The binder covers a patch of two loops and their neighbouring helices on a DUF1871 domain-containing protein from Bacillaceae. The surface mixes exposed hydrophobic side chains with charged ones, many of them glutamates.

Target sequence: MNPIAKTNLQLADILMGWDPFRIGAGQYDTEMADIIQAVHETDNLETLVRKIRAIFELSFEELLPREEIEPIASALLAVKENSSCDLPFQR

Starting nanobody (VHH): QVQLVESGGGLVQPGGSLRLSCAASGFSLSNYQTYWVRQAPGKGPEWLSHMSPSGTKIKYTDSVKGRFTISRDNAKNTLYLQMNSLKPDDTAVYYCVAFRLGYEPLEYWGQGTQVTVSS

All structures and binding changes here are computed predictions, not measurements. Numbering runs sequentially along each chain and follows no antibody scheme. One target loop presents Phe21, Arg22 and Ile23, the other Phe60, Glu61 and Glu62. Each design is made from the template, the best design so far, and compared with it.

## Design 1: Ser54Gly + Arg100Glu

Binder Ser54, in CDR2, hydrogen-bonds to target Glu61 through both backbone and side chain, while Arg100 in CDR3 grazes target Glu62. According to the prediction, the variant binds worse than the template. It has no reliable bound position. A looser CDR2 or a new negative charge near Glu62 could be responsible, but the two are not separated.

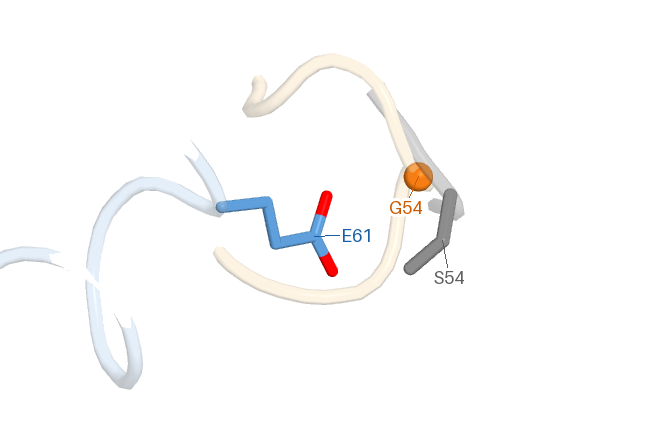
Ser54Gly beside target Glu61, with the old side chain in gray, the new in orange and target residues in blue. These views use one predicted model apiece and draw its polar contacts as dashes; the text follows the consensus of the predictions, so the two can differ.

## Design 2: Gln33Met

Gln33 in CDR1 rests against target Phe60 and hydrogen-bonds to its backbone and to target Glu62. Per the model, Gln33Met probably lowers affinity. The binder cannot be placed with confidence, plausibly because methionine has similar reach but lacks the amide that makes those bonds.

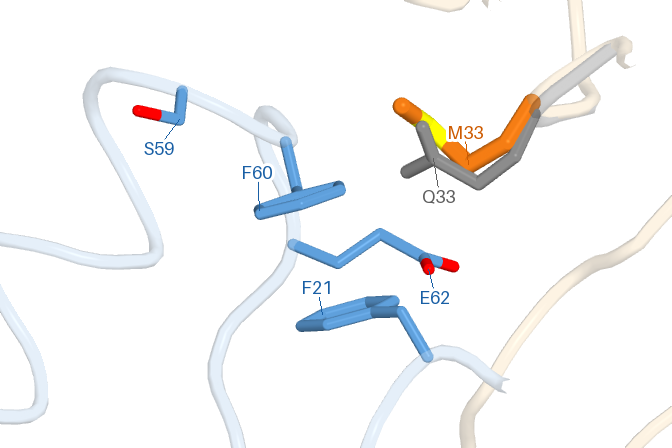
Gln33Met laid onto the earlier design's pose, with target Phe21, Ser59, Phe60 and Glu62.

## Design 3: Ser52Ala + Ser54Ala

Both CDR2 serines hydrogen-bond to target Glu61. The model says that replacing them leaves the interface about as strong, and the template stays. Ala52 still lies against Glu61 and Ala54 keeps the backbone bond, so the two hydroxyls appear dispensable.

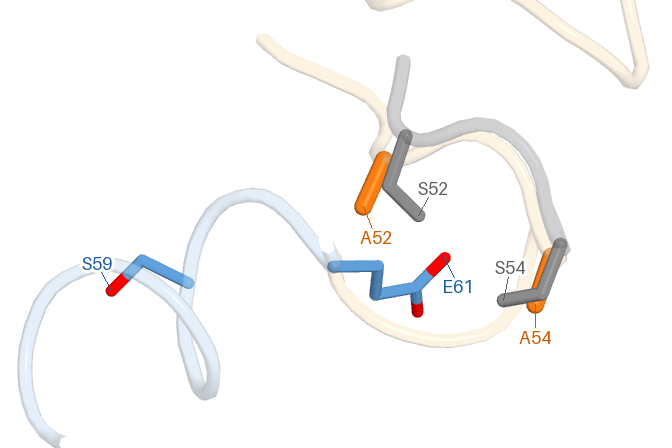
Ser52Ala + Ser54Ala near target Ser59 and Glu61.

## Design 4: Tyr35Trp

Tyr35 in CDR1 hydrogen-bonds to the backbone of target Phe21 and touches target Ile23. Should the binder carry Tyr35Trp, its affinity is expected to fall. No dependable complex emerges. Tryptophan is bulkier and has no hydroxyl, so it probably cannot reproduce tyrosine's fit against this loop.

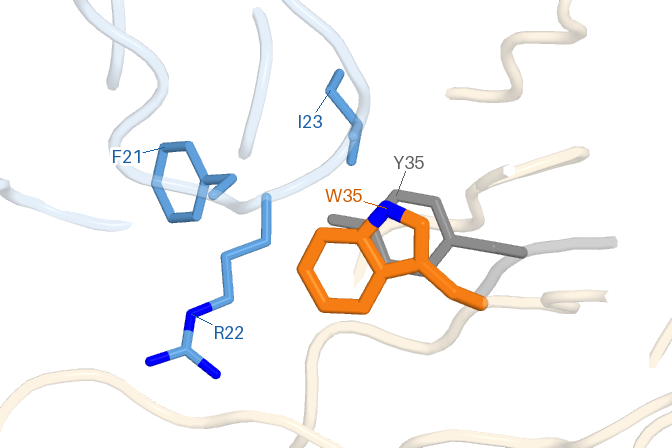
Tyr35Trp with target Phe21, Arg22 and Ile23.

## Design 5: Gln33Glu

This replacement turns the binder amide that bonds to target Glu62 and the Phe60 backbone into a carboxylate. Under Gln33Glu, predicted affinity moves downward, and the binding mode becomes uncertain. Shape hardly changes, which points to chemistry: glutamate lacks the hydrogen-bond donor and would repel Glu62.

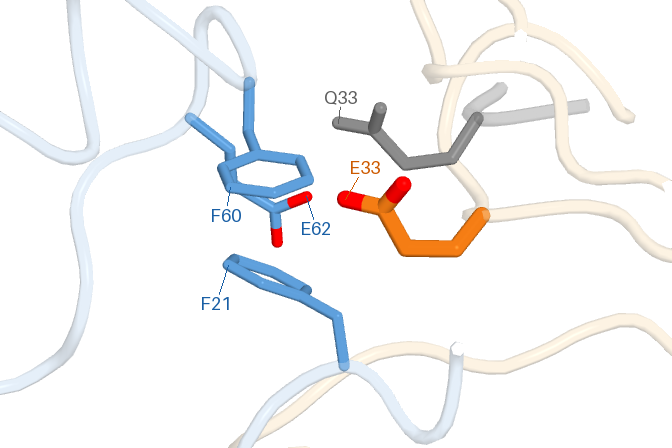
Gln33Glu with target Phe21, Phe60 and Glu62.

## Design 6: Gln33Tyr + His50Thr

Binder Gln33 and CDR2 residue His50 both lean on target Phe60, with Gln33 also supplying its hydrogen bonds. The variant shows poorer predicted binding. Without a trustworthy pose, the loss could reflect the missing amide, reduced cover of Phe60 by the small threonine, or both.

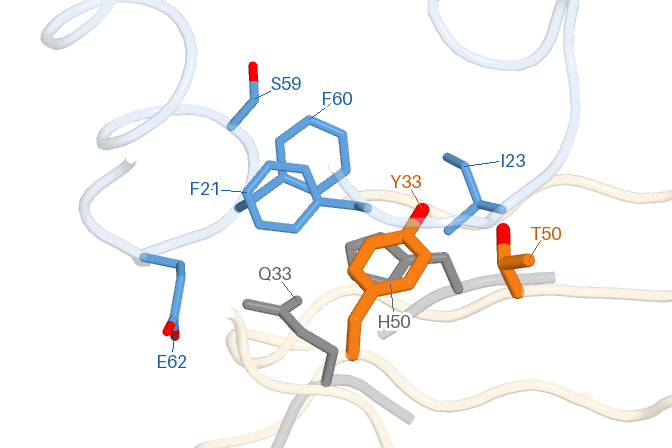
Gln33Tyr + His50Thr among target Phe21, Ile23, Ser59, Phe60 and Glu62.

## Design 7: Pro53His

Pro53 in CDR2 sits against target Glu61. The Pro53His variant is predicted to bind worse than the template, which is still the starting sequence. Its placement is unresolved. Proline restricts the backbone and may hold CDR2 in the shape that meets Glu61.

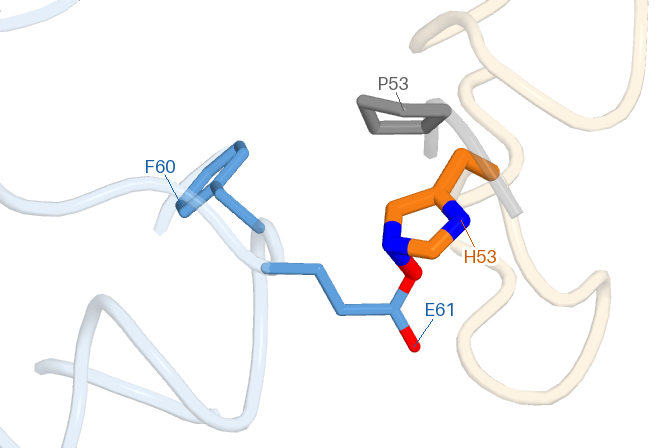
Pro53His next to target Phe60 and Glu61.

## Design 8: Phe99Ala

Phe99 in CDR3 presses on target Phe21 and Arg22. Per the model, Phe99Ala probably boosts affinity by a large margin, and this design becomes the template.

Ala99 makes no lasting target contact, but other binder residues shift. Gln33 now packs against target Phe21 instead of Phe60, Tyr35 moves from target Ile23 to Arg22, and His50 picks up Ile23 as framework Trp47 leaves it. The phenylalanine ring may have been keeping these residues from seating well.

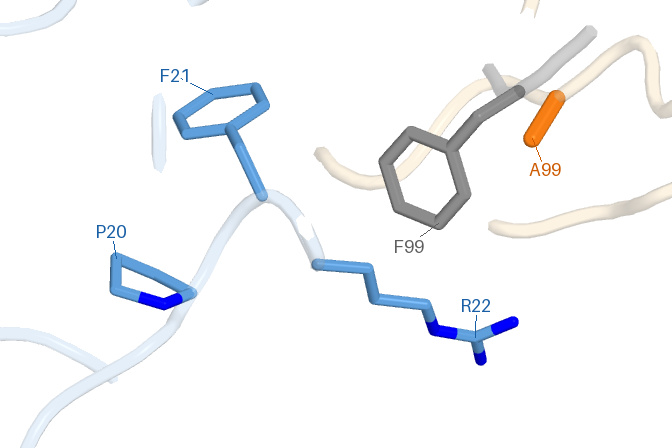
Phe99Ala facing target Pro20, Phe21 and Arg22.

## Design 9: Lys59Arg + Glu107Phe

Lys59 in CDR2 forms a salt bridge with target Glu31, touches Ile23 and bonds to the Gln27 backbone. Glu107 in CDR3 pairs with target Arg22. The model says these replacements weaken the interface, so neither is kept.

Binder Arg59 retains the Glu31 and Gln27 links and adds a bond to target Ser59. Phe107 only brushes target Phe21, and binder Tyr35 loses its bond to that residue's backbone. The lost Arg22 salt bridge is a likely cause, though it is not tested alone.

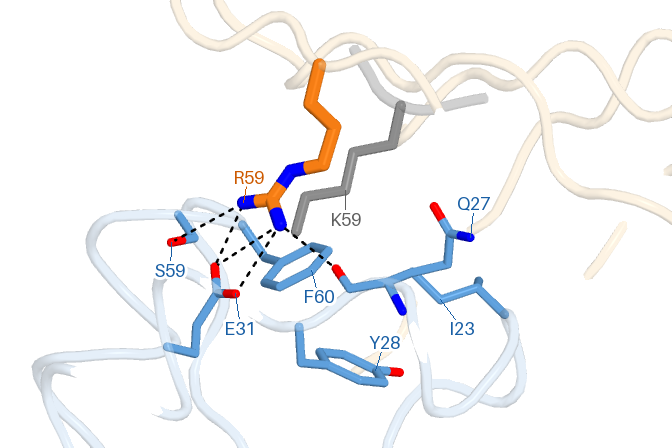
Lys59Arg with target Ile23, Gln27, Tyr28, Glu31, Ser59 and Phe60.

## Design 10: Lys57Arg

Lys57 in CDR2 hydrogen-bonds to the backbone of target Leu58. With Lys57Arg, affinity is expected to rise, and the replacement is carried forward.

Arg57 forms a salt bridge with target Glu31, bonds to the Gln27 backbone and lies against target Ser59 and Phe60. Its broad, flat guanidinium seems suited to a spot offering both an acid and an aromatic ring. Elsewhere, binder Tyr103 reaches target Arg53, while binder Thr56 and Lys59 give up some contacts.

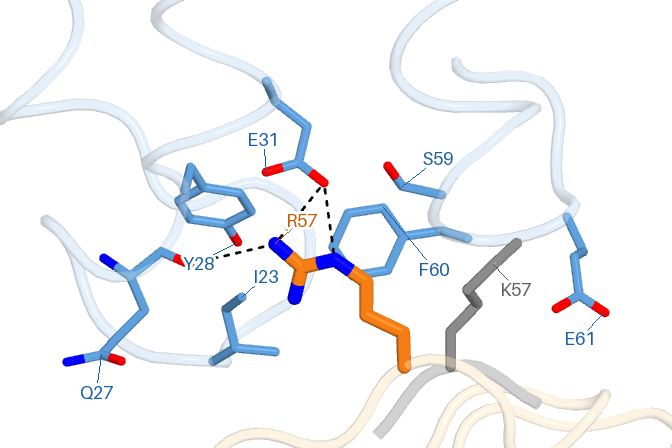
Lys57Arg amid target residues including Gln27, Glu31, Ser59 and Phe60.

## Design 11: Pro53Arg

Binder Pro53 still rests on target Glu61. Under Pro53Arg, computed affinity drops steeply, and no convincing pose remains. A positive charge near Glu61 apparently cannot make up for losing proline's compact, rigid ring.

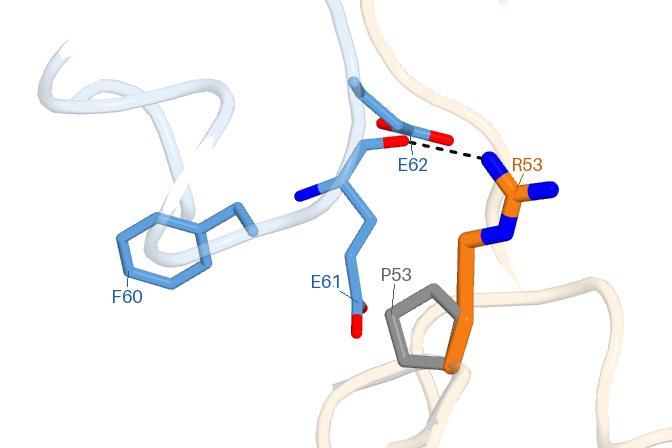
Pro53Arg beside target Phe60, Glu61 and Glu62.

## Design 12: Ser52Thr + Leu101Phe

Binder Ser52 now only skims target Ser59 and Glu61. Leu101 in CDR3 touches target Phe21 and bonds through its backbone to Glu62. The variant shows better predicted binding, and both replacements enter the template.

Thr52 meets target Phe60, while Phe101 covers target Arg22 as well as Phe21 and keeps the backbone bond. Binder Tyr103 gains a bond to the target Arg66 backbone and leaves Leu63. Fuller packing on the two loops may explain the gain, but neither replacement can be credited alone.

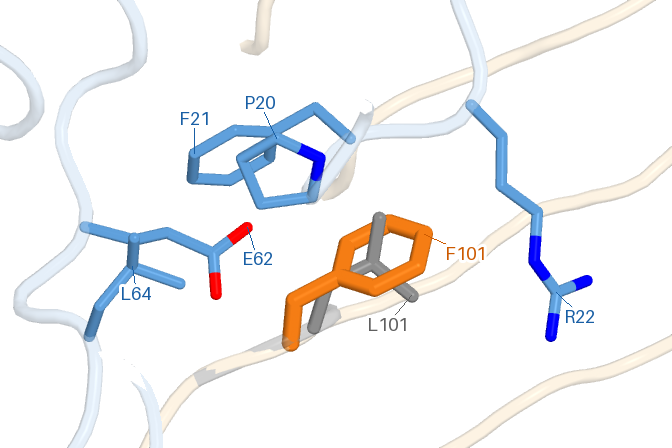
Leu101Phe with target Pro20, Phe21, Arg22, Glu62 and Leu64.

## Design 13: Gln33Phe

Binder Gln33 now links both target loops, touching Phe21 and bonding to Glu62 and the Phe60 backbone. According to the prediction, Gln33Phe binds far worse than the template. The complex is no longer well defined. Despite the aromatic neighbours, this position seems to need the amide's hydrogen bonds.

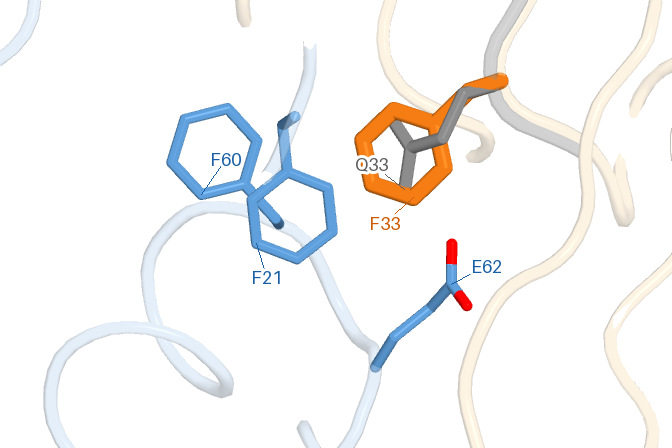
Gln33Phe laid onto the earlier design's pose, with target Phe21, Phe60 and Glu62.

## Design 14: Phe101Tyr

Binder Phe101 lies across target Phe21 and Arg22, its backbone bonded to Glu62. Per the model, Phe101Tyr probably does not alter affinity, so phenylalanine stays. Tyrosine makes the same contacts, suggesting that its hydroxyl adds little. Binder Tyr103 loses its bond to target Arg66 at no evident cost.

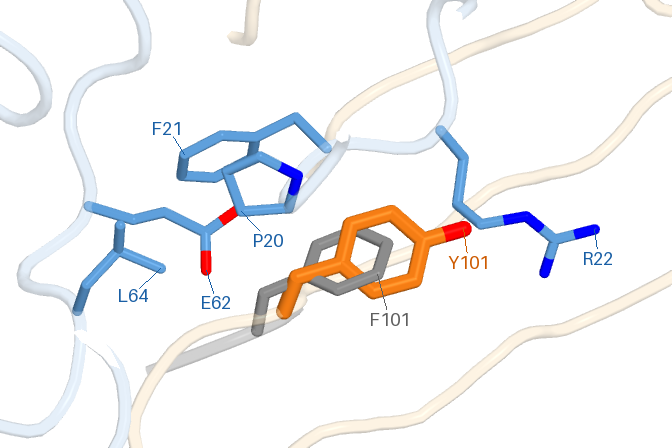
Phe101Tyr with target Pro20, Phe21, Arg22, Glu62 and Leu64.

## Design 15: Pro105Lys

Pro105 in CDR3 has no consistent contact with the target. The model says Pro105Lys strengthens the interface, and it joins the template. Lys105 forms a salt bridge with Glu68 on a target helix. The long, positive side chain probably helps by extending the interface to an acid that proline could not engage.

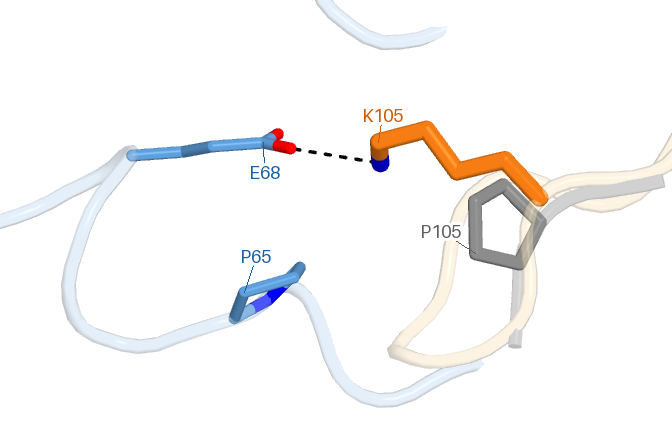
Pro105Lys near target Pro65 and Glu68.

## Design 16: Thr56Gly

Thr56 in CDR2 makes only glancing contact with target Glu61. Should the binder carry Thr56Gly, its affinity is expected to hold steady, and the template is unchanged. Gly56 has no stable contact, and binder Tyr103 loses a hydrogen bond to target Arg53. Position 56 appears peripheral.

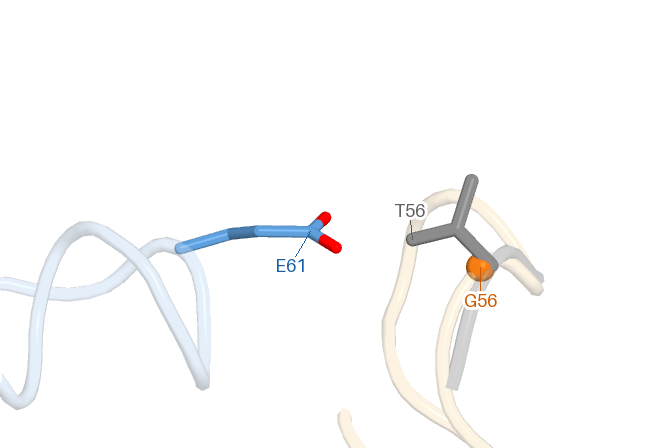
Thr56Gly near target Glu61.

## Design 17: Arg100Lys

Binder Arg100 now lies against target Glu62. Under Arg100Lys, predicted affinity hardly moves, and arginine is retained. Lysine touches Glu62 only lightly, so close packing here seems unnecessary, at least while the positive charge is preserved.

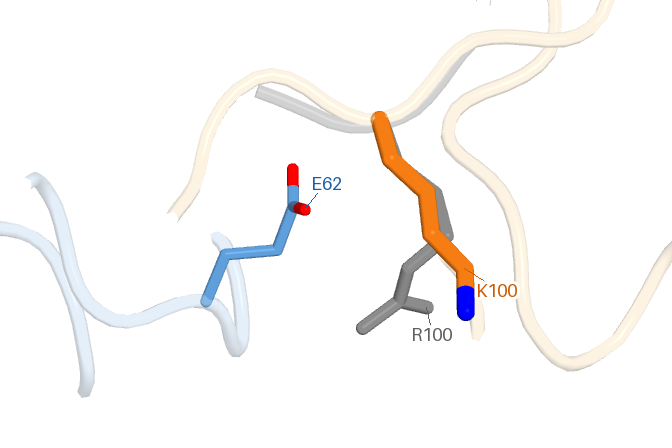
Arg100Lys beside target Glu62.

## Design 18: Tyr35Leu + Pro53Ser

Binder Tyr35 bonds to the target Phe21 backbone and leans on Arg22, while binder Pro53 contacts target Glu61. The variant shows much poorer predicted binding and is set aside.

Leu35 loses both contacts and scarcely reaches target Ile23. Binder Ser53 gains a hydrogen bond to Glu61, but binder Arg57 loses its links to target Gln27 and Glu31, suggesting a wider shift in seating. Either replacement could contribute, as both positions have also fared badly when changed singly.

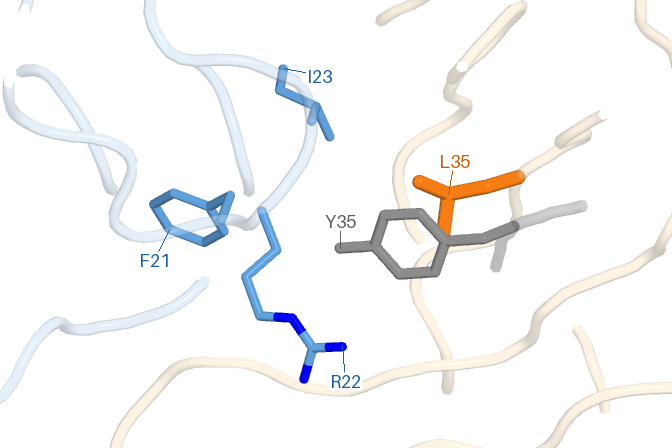
Tyr35Leu with target Phe21, Arg22 and Ile23.

## Design 19: Arg100Phe + Phe101Leu

Binder Arg100 touches target Glu62, and its neighbour Phe101 spans target Phe21 and Arg22. The variant is predicted to bind worse than the template and is not kept. Phe100 still contacts Glu62, whereas Leu101 keeps Phe21 and its backbone bond but misses Arg22. Reduced packing, the loss of positive charge beside Glu62, or both may be responsible.

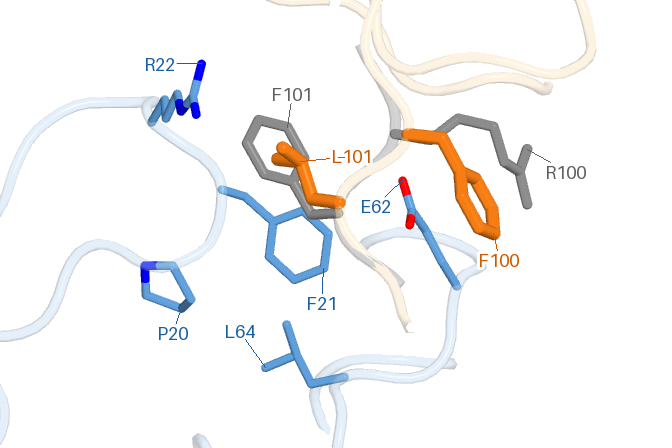
Arg100Phe + Phe101Leu with target Pro20, Phe21, Arg22, Glu62 and Leu64.

## What this target wants

The best design carries Ser52Thr + Lys57Arg + Phe99Ala + Leu101Phe + Pro105Lys. It is predicted to bind far better than the starting nanobody, with a confidently modelled interface.

Final sequence: QVQLVESGGGLVQPGGSLRLSCAASGFSLSNYQTYWVRQAPGKGPEWLSHMTPSGTRIKYTDSVKGRFTISRDNAKNTLYLQMNSLKPDDTAVYYCVAARFGYEKLEYWGQGTQVTVSS

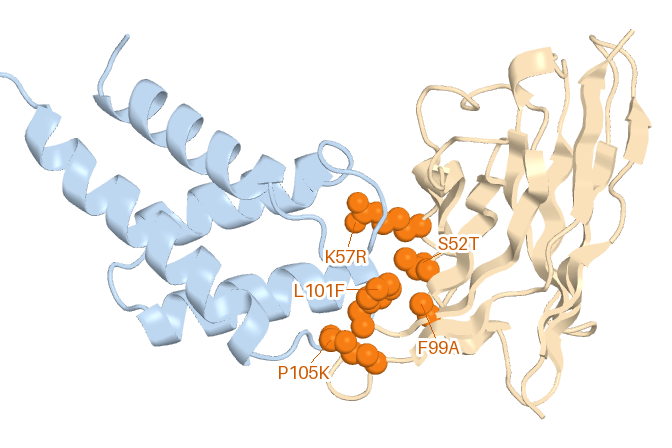
The whole final complex, with the target in pale blue, the binder in pale orange and side chains that differ from the start as orange spheres.

The predictions favor a binder core of Gln33, Tyr35 and Pro53: an amide bonding to target Glu62 and the Phe60 backbone, a phenol bonding to the target Phe21 backbone, and a rigid ring against target Glu61. In CDR3 they favor a small residue at 99. Phenylalanine or tyrosine serves at 101, over target Phe21 and Arg22, although the gain there comes jointly with binder Thr52.

Around that core, the predictions favor complementary charges: binder Arg57 for target Glu31, binder Lys105 for target Glu68 and, less certainly, binder Glu107 for target Arg22. Binder position 100 accepts arginine or lysine, and positions 54 and 56 tolerate alanine and glycine respectively.

The predictions argue against replacing binder Gln33, Tyr35 or Pro53, or restoring the ring at 99. Removing the charge at 100 or 107 also looks risky, though that evidence comes only from paired replacements.